# Engineering a nanobody against a putative zinc-binding protein

The target is a putative zinc-binding protein from Pseudodesulfovibrio.

Target sequence: MAGDPKFAKLIFSCSGCADVGEIADQTARRLTRDGVGRMFCLASMAAGIEKKIKIAQDADKVLVMDGCPLDCASKTLAAADIPWTARLRMTDQGFDKGESPATPERIDLAADIARKAFES

Starting nanobody, numbered sequentially along the chain: EVQLQESGGGLVQAGGSLRLSCAASGSPISKAQAGWYRQAPGKQREVVAVILPNDATVYVDSVKGRFTISRDNAKNTVYLQMNSLKPEDTAVYYCNVLFDPDTHWEEWGKGTLVTVSS

Backbone model:
């Protein structure tokens, strides 16, 4: 197959420690399984792994998803000079922190929102 | 000060239609994310429909094909067209507009009651 770079469309998520962060994490994994993009390691950006940072900087499209207004994933990418083409925060999608367990229904809605935001 | 005013709720028979309106004052909605949410008695508030800044729309599965979210930038208003209403659609419906996600600037309406009788 000609021209199928593994890293053209990258997805980053918050670590998932809060329920809304888990929604962001599980959404990133869902989008990867569905072939929308490839979930990339947020921790490697924070750790300063130069080869992975260059891959992320060279990506055609980057989706970043935070769980809550602390914006840890977005701030991590900004500190590594990685721009994004789409950005979502789960608490902006009607998922209240502490009241939004990562049920399949919530992940389905978040994935549909994220897919449509990423395709524009 | 930005305010959202919902209207269009009421009592309707199953199978009927309603159109909800959410008029925004004080700031344009043309590039905002807007949505409709509902809360039935004894349940948590749930997402019904969202319209993204790029005009893409998302619906909860239970309303797909029956409800349509839209906006009219000239009237600064978000709509929810609700067709083929069912008793399980009975809830208070709230409009939300996310004007700036970076600062988490959002506004909520006070809600409008929709009652669907069987």
């Amino acid at each position: 197959m000609a021209g199928d770079p593994k890293f053209a469309k990258l997805i980053f998520s918050c670590s998932g420690c809060a329920d809304v962060g888990e929604i962001a994490d599980q959404t990133a994994r869902r989008l990867t399984r569905d072939g929308v993009g490839r979930m990339f390691c947020l921790a490697s950006m924070a750790a300063g792994i130069e080869k992975k940072i260059k891959i992320a900087q060279d990506a055609d499209k980057v989706l970043v998803m935070d769980g809550c207004p602390l914006d840890c994933a977005s701030k991590t990418l900004a500190a590594a000079d990685i721009p994004w083409t789409a950005r979502l925060r789960m608490t902006d999608q009607g998922f209240d922190k502490g009241e939004s367990p990562a049920t399949p229904e919530r992940i389905d809605l978040a994935a549909d929102i994220a897919r449509k935001a990423f395709e524009s | 000060e930005v305010q959202l005013q919902e209207s269009g709720g009421g009592l309707v028979q199953a199978g009927g239609s309603l159109r909800l309106s959410c008029a925004a004052s004080g700031s344009p909605i043309s590039k905002a994310q807007a949505g409709w949410y509902r809360q039935a008695p004894g349940k948590q508030r749930e997402v019904v429909a969202v319209i993204l800044p790029n005009d893409a729309t998302v619906y909860v599965d239970s309303v797909k094909g029956r409800f349509t979210i839209s906006r009219d930038n000239a009237k600064n208003t978000v709509y929810l067209q609700m067709n083929s209403l069912k008793p399980e659609d009975t809830a208070v419906y709230y409009c939300n507009v996310l004007f700036d996600p970076d600062t988490h600037w959002e506004e909520w309406g006070k809600g409008t009651l929709v009652t669907v009788s069987s």

All structures and effects on binding described here come from computational prediction, and none has been measured.

## CDR1 and the base of CDR3

Step 1 makes the mutation A32K in the binder's CDR1, and the variant scores about level with the starting design. Neither alanine nor the long, charged lysine holds a lasting contact with the target. The neighbouring binder residue Q33 picks up a hydrogen bond to the backbone of target D92, without evident benefit. The starting design remains the running best.

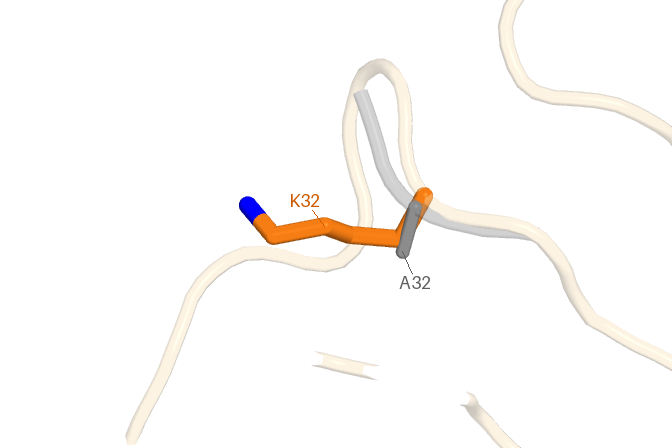
A32K, with the old side chain gray and the new one orange; target residues, blue in close-ups, are too distant to be drawn here. These views use one predicted model apiece and draw its polar contacts as dashes; the text counts only contacts that most of the models share.

Step 2 changes CDR1 and CDR3 together with P28T/I29V/E106Q, giving a predicted gain. Binder positions 28 and 29 do not engage the target before or after. At binder position 106, glutamate has no stable partner, whereas glutamine forms a hydrogen bond to target D92. An amide can donate such a bond to a carboxylate, which another carboxylate would repel. In the framework, Q44 also settles against target E99, and V47 against target F95. E106Q is a plausible source of the gain, but it is not tested alone. All three mutations enter the running best.

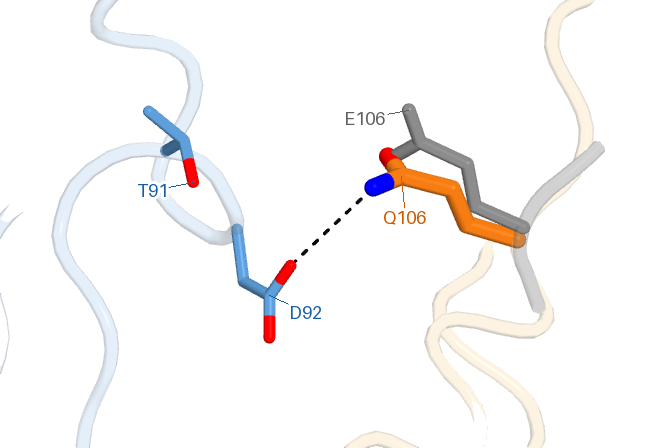
E106Q, shown with target T91 and D92.

## CDR2 and the neighbouring loops

Step 3, N54G/T57S/D102W, scores far below the running best. Before the change, CDR2 residue N54 lies against target S120 and hydrogen-bonds to it, T57 makes a backbone hydrogen bond to target K116, and CDR3 residue D102 only grazes target R87. The variant cannot be placed reliably on the target, so its contacts are unknown. Glycine removes the amide and may loosen the loop, while tryptophan adds considerable bulk. Serine could in principle keep a backbone bond, but the three effects cannot be separated.

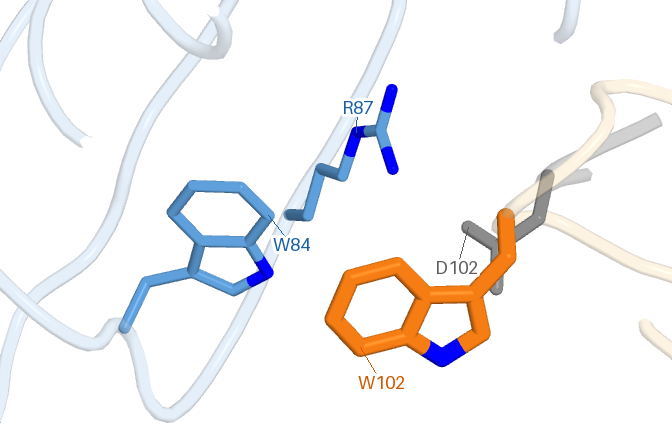
D102W, shown with target W84 and R87.

Step 4 tries V50L/N54D/L98Y and brings a large predicted loss. In the running best, CDR2 residue V50 lightly touches target I113, N54 bonds to target S120, and CDR3 residue L98 rests on target D92. No dependable arrangement emerges for the variant. Leucine and tyrosine enlarge their sites and may crowd the interface, and aspartate replaces a hydrogen-bond donor with a negative charge. Any of these could be responsible.

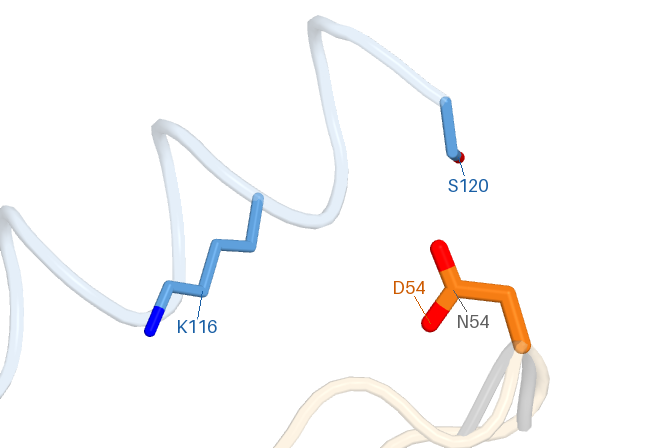
N54D, laid onto the earlier design's pose, with target K116 and S120.

In step 5, Q33E/L52F/Y59K scores far below the running best. Binder Q33 normally hydrogen-bonds to target Q93. In CDR2, L52 lies against K116 and A117 on a target helix, and Y59 brushes L109 on the same helix. With the variant's position uncertain, the explanation is an inference: glutamate may be repelled by nearby target D92, or the rigid phenylalanine ring may not fit where leucine does. A cost from the new lysine is also possible.

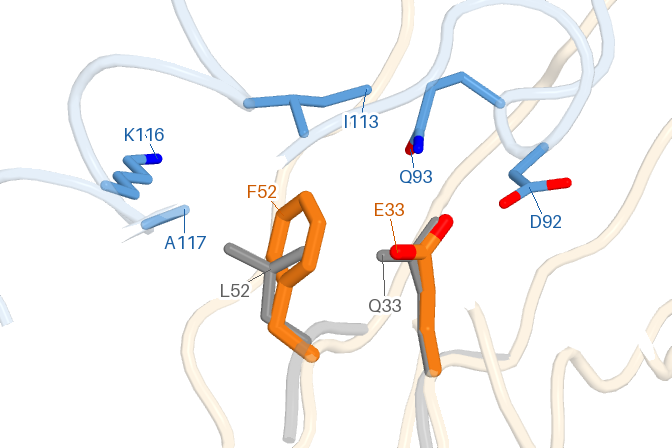
L52F and Q33E, laid onto the earlier design's pose, with target D92, Q93, I113, K116 and A117.

Step 6 makes a single CDR2 mutation, V58K, and the result is a large predicted loss. Valine sits against D112 and I113 on the target helix, while the lysine variant has no well-defined binding mode. One might expect lysine to pair with the aspartate, but a nearby opposite charge does not guarantee a salt bridge. The site seems to suit a compact, nonpolar side chain better than a long one whose charge needs water or a well-placed partner.

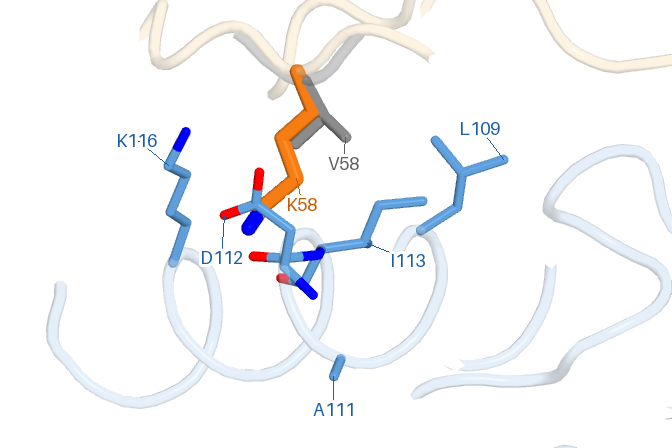
V58K, laid onto the earlier design's pose, with target L109, D112, I113 and K116.

Step 7 pairs CDR2 and CDR3 mutations in Y59L/D102S, with essentially no predicted change. Leucine skims target L109 just as tyrosine does. Serine, like aspartate, makes only glancing contact with target R87, and it also brushes target R89. Binder Q44 no longer packs against target E99. These light contacts appear to tolerate smaller side chains, but neither mutation is carried forward.

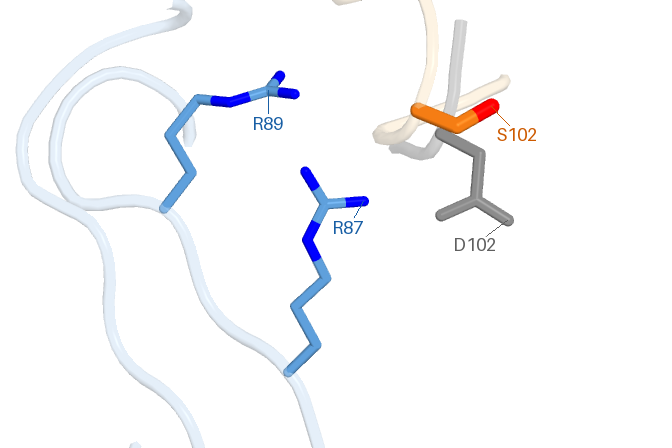
D102S, shown with target R87 and R89.

## Around target Q93 and the adjacent helix

Step 8 introduces Q33A in CDR1, which scores far below the running best. The hydrogen bond to target Q93 disappears, and alanine finds no lasting contact to replace it. Because this mutation stands alone, the loss can be assigned to binder position 33. The likely reason is that a methyl group has neither the reach nor the polar tip of glutamine.

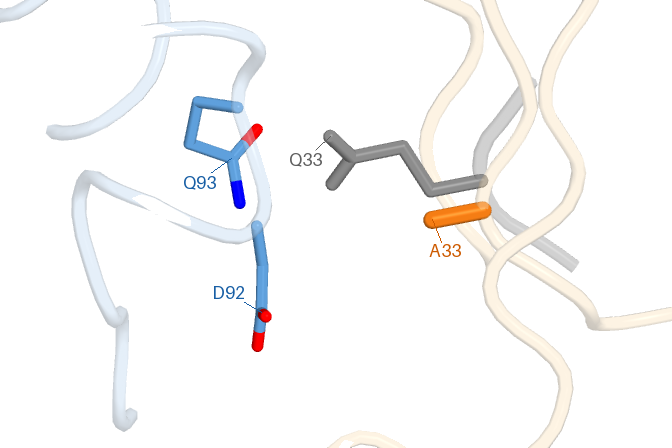
Q33A, shown with target D92 and Q93.

Step 9 places L52W in CDR2, and a large predicted loss follows. Leucine fits against target K116 and A117, whereas the tryptophan variant cannot be positioned with confidence. Packing against an alanine brings a side chain close to the helix backbone, which has little freedom to move aside. The broad indole ring is probably too large for that space.

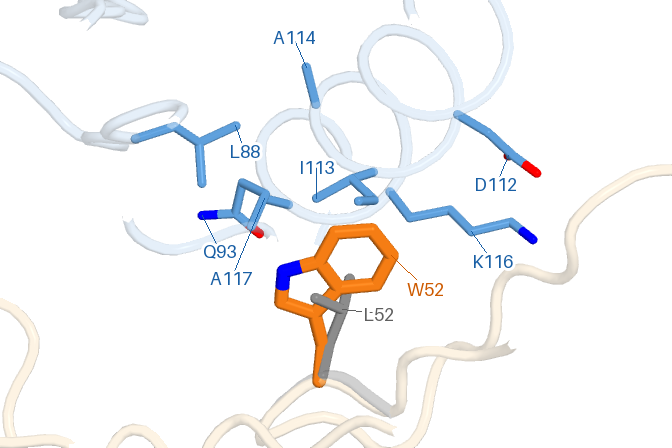
L52W, laid onto the earlier design's pose, with target residues including Q93, I113, K116 and A117.

## CDR3 and the surface around target D92

Step 10, V29I/W105Y, scores above the running best. It restores the original isoleucine in CDR1 and puts a smaller, more polar aromatic residue in CDR3. Neither position has a persistent target contact before or after, so direct contacts do not explain the gain. Binder H104 does begin to pack against target D92, which could reflect a shift in the loop, though neither mutation can be credited separately. Both are carried forward.

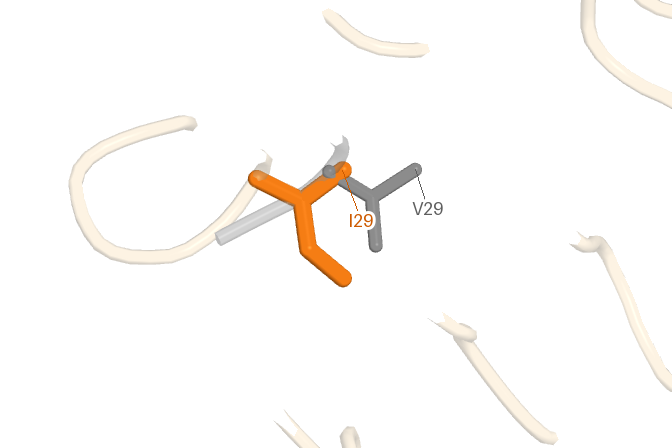
V29I, with no target residue near enough to be drawn.

Step 11 combines V58A in CDR2 with H104S in CDR3, and V58A/H104S scores about level with the running best. Alanine keeps valine's contact with target D112 but loses that with target I113. Histidine hydrogen-bonds to target D71, R89 and D92 and packs against the latter two; serine retains only the bonds to R89 and D92. Binder P101 and D102 gain backbone hydrogen bonds to target R89, while the bonds from binder Q44 to the target E99 backbone and from the binder D102 backbone to target R87 are lost. A level result can mean two neutral mutations or two that cancel. The running best is unchanged.

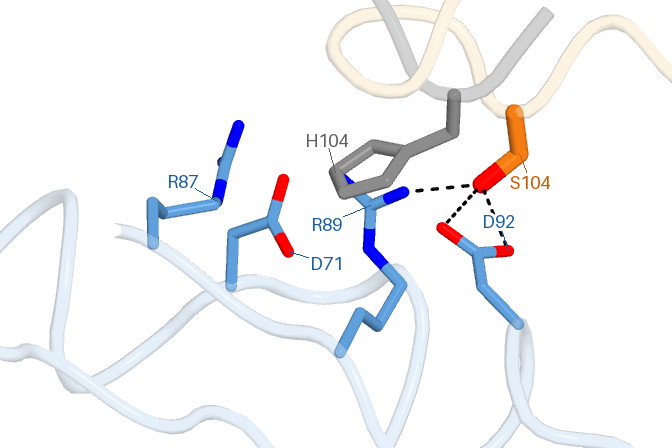
H104S from the V58A/H104S variant, shown with target D71, R87, R89 and D92.

Step 12 makes H104S alone and yields a predicted gain. Of histidine's contacts, serine keeps only a hydrogen bond to target D92, and framework residue Y37 loses its packing against target Q93. However, binder P101 and D102 again form backbone hydrogen bonds to target R89. The smaller side chain may let CDR3 settle against this target strand, which would show how giving up side-chain contacts can improve the overall fit. H104S joins the running best. Comparison with step 11 suggests that V58A carries a cost, plausibly the lost contact with target I113.

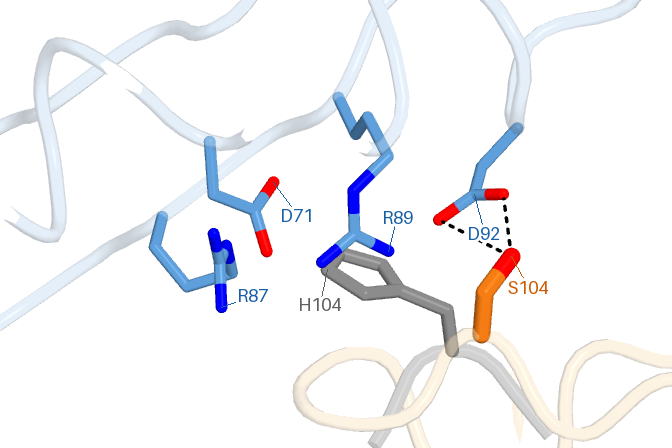
H104S as a single mutation, shown with target D71, R87, R89 and D92.

## CDR1 and the nonpolar contacts of CDR2 and CDR3

Step 13 tests Q33N in CDR1, and it scores below the running best. Asparagine keeps the amide but is shorter by a methylene group. It only brushes target D92 and Q93, and the hydrogen bond to Q93 is gone. Together with the larger loss for alanine, this suggests that the position needs both a polar group and enough length to deliver it.

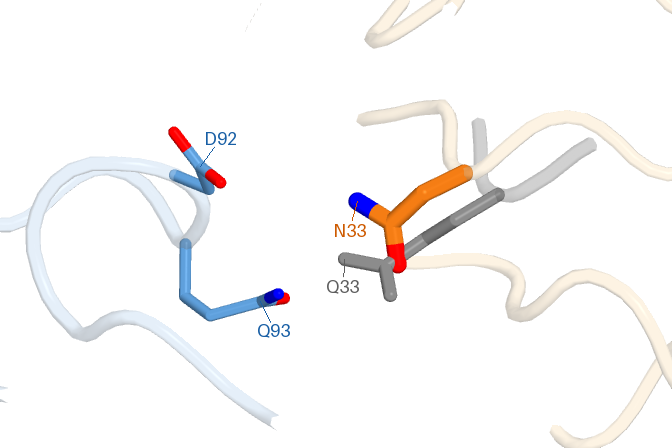
Q33N, shown with target D92 and Q93.

With V58Y in CDR2, step 14 produces a large predicted loss. Valine's packing against target D112 and I113 gives way to a complex with no reliable geometry. Tyrosine and lysine differ greatly in chemistry, yet both are much longer than valine and both do badly here. Limited space is the simplest inference, and it also fits the much milder effect of alanine.

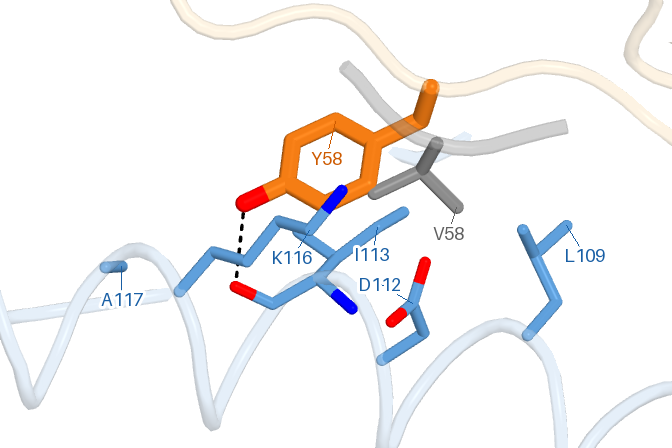
V58Y, shown with target L109, D112, I113, K116 and A117.

Step 15 puts S30R into CDR1 and leaves predicted binding about the same. Neither serine nor arginine engages the target consistently. The added length and charge probably remain in solvent, and the mutation is not kept.

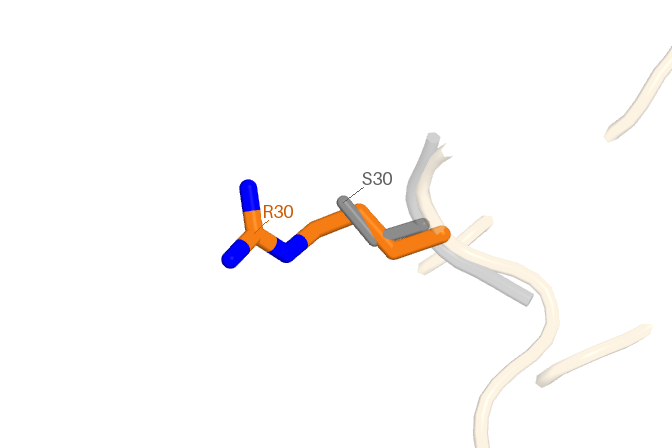
S30R, with no target residue near enough to be drawn.

Step 16, L52G/L98R, scores far below the running best. It replaces both the CDR2 leucine that lies against target K116 and A117 and the CDR3 leucine that rests on target D92. The variant has no trustworthy placement. Glycine removes a packing surface entirely, and arginine, although opposite in charge to aspartate, may be too long for its site. The loss cannot be divided between them.

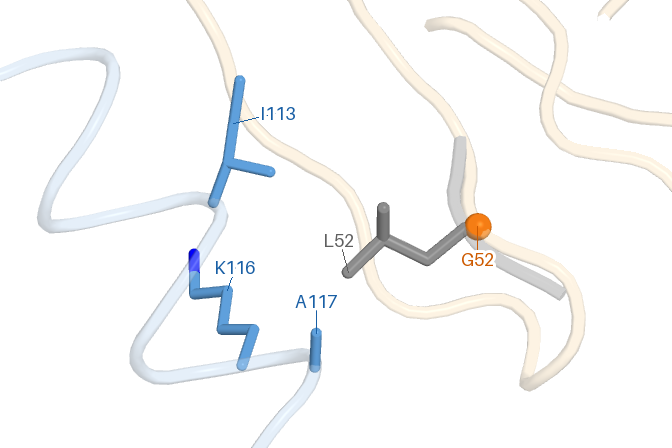
L52G, laid onto the earlier design's pose, with target I113, K116 and A117.

Step 17 joins two CDR1 mutations in S30R/A32K and scores on a par with the running best. Neither position holds a steady contact with the target, with either the old or the new side chains. As in steps 1 and 15, the extra positive charge appears to find no partner. The pair is not carried forward.

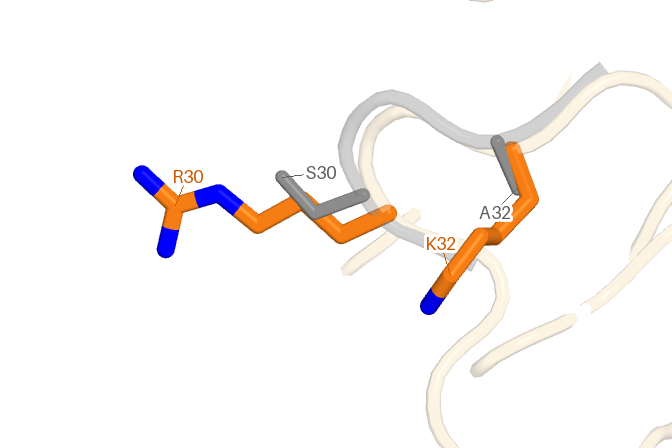
S30R and A32K, with no target residue near enough to be drawn.

Step 18 makes L98F in CDR3, and the predicted loss is large. Leucine lies against target D92, but the phenylalanine variant cannot be seated with any certainty. Both side chains are hydrophobic, so size and shape are the likely causes. The same reading fits the tyrosine and arginine tried here, although those came with other mutations.

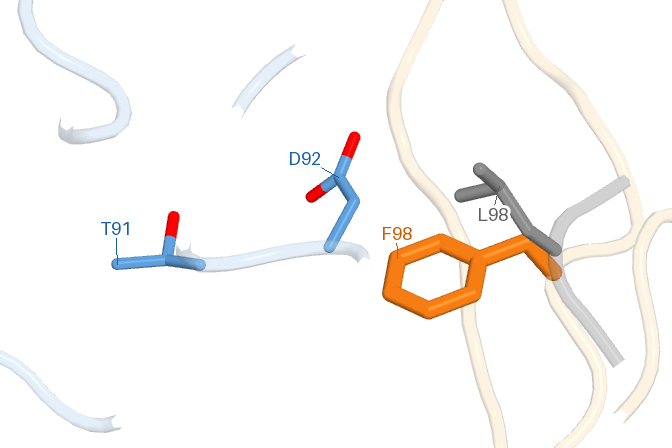
L98F, shown with target T91 and D92.

## The whole interface

The overall best is the design from step 12. It carries P28T/H104S/W105Y/E106Q, with position 29 back at its original isoleucine. It scores far above the starting design, and its interface is predicted with moderate confidence.

Final sequence: EVQLQESGGGLVQAGGSLRLSCAASGSTISKAQAGWYRQAPGKQREVVAVILPNDATVYVDSVKGRFTISRDNAKNTVYLQMNSLKPEDTAVYYCNVLFDPDTSYQEWGKGTLVTVSS

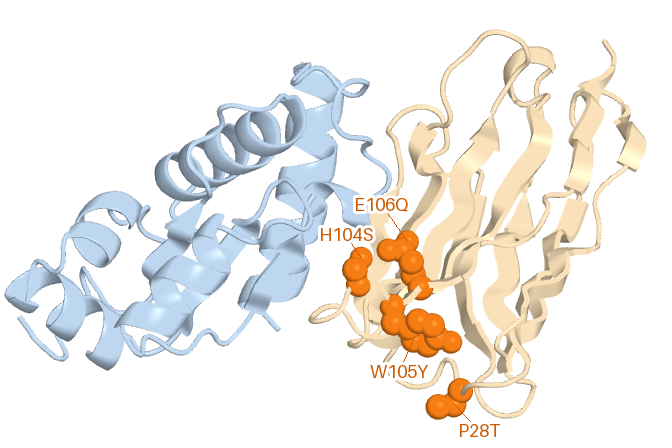
The final complex, with the target pale blue, the binder pale orange and the side chains that differ from the start as orange spheres.

## What this target wants from a binder

Around target D92 and Q93, the predictions favor neutral hydrogen-bonding side chains of suitable length. Glutamine at binder position 33 reaches Q93, while serine at 104 and glutamine at 106 both bond to D92, although the benefit of Q106 is never isolated. A small residue at 104 also goes with backbone hydrogen bonds from binder P101 and D102 to target R89.

For packing, the predictions favor aliphatic side chains of moderate size: binder L52 against target K116 and A117, V58 against target D112 and I113, and L98 against target D92. Binder N54, A56 and T57 add contacts around target K116 and S120, and framework residues Y37, Q44 and V47 extend the interface, but their individual contributions are untested. Binder D102 forms a salt bridge with target R87 in the final design, though serine is tolerated there in an earlier background.

The predictions argue against aromatic rings at binder positions 52, 58 and 98, lysine at 58, and a shorter side chain at 33. Positive charge at binder positions 30 and 32 brings no predicted benefit. The favored binder keeps its closely fitted leucines and valine and presents uncharged polar groups to the surface around target D92.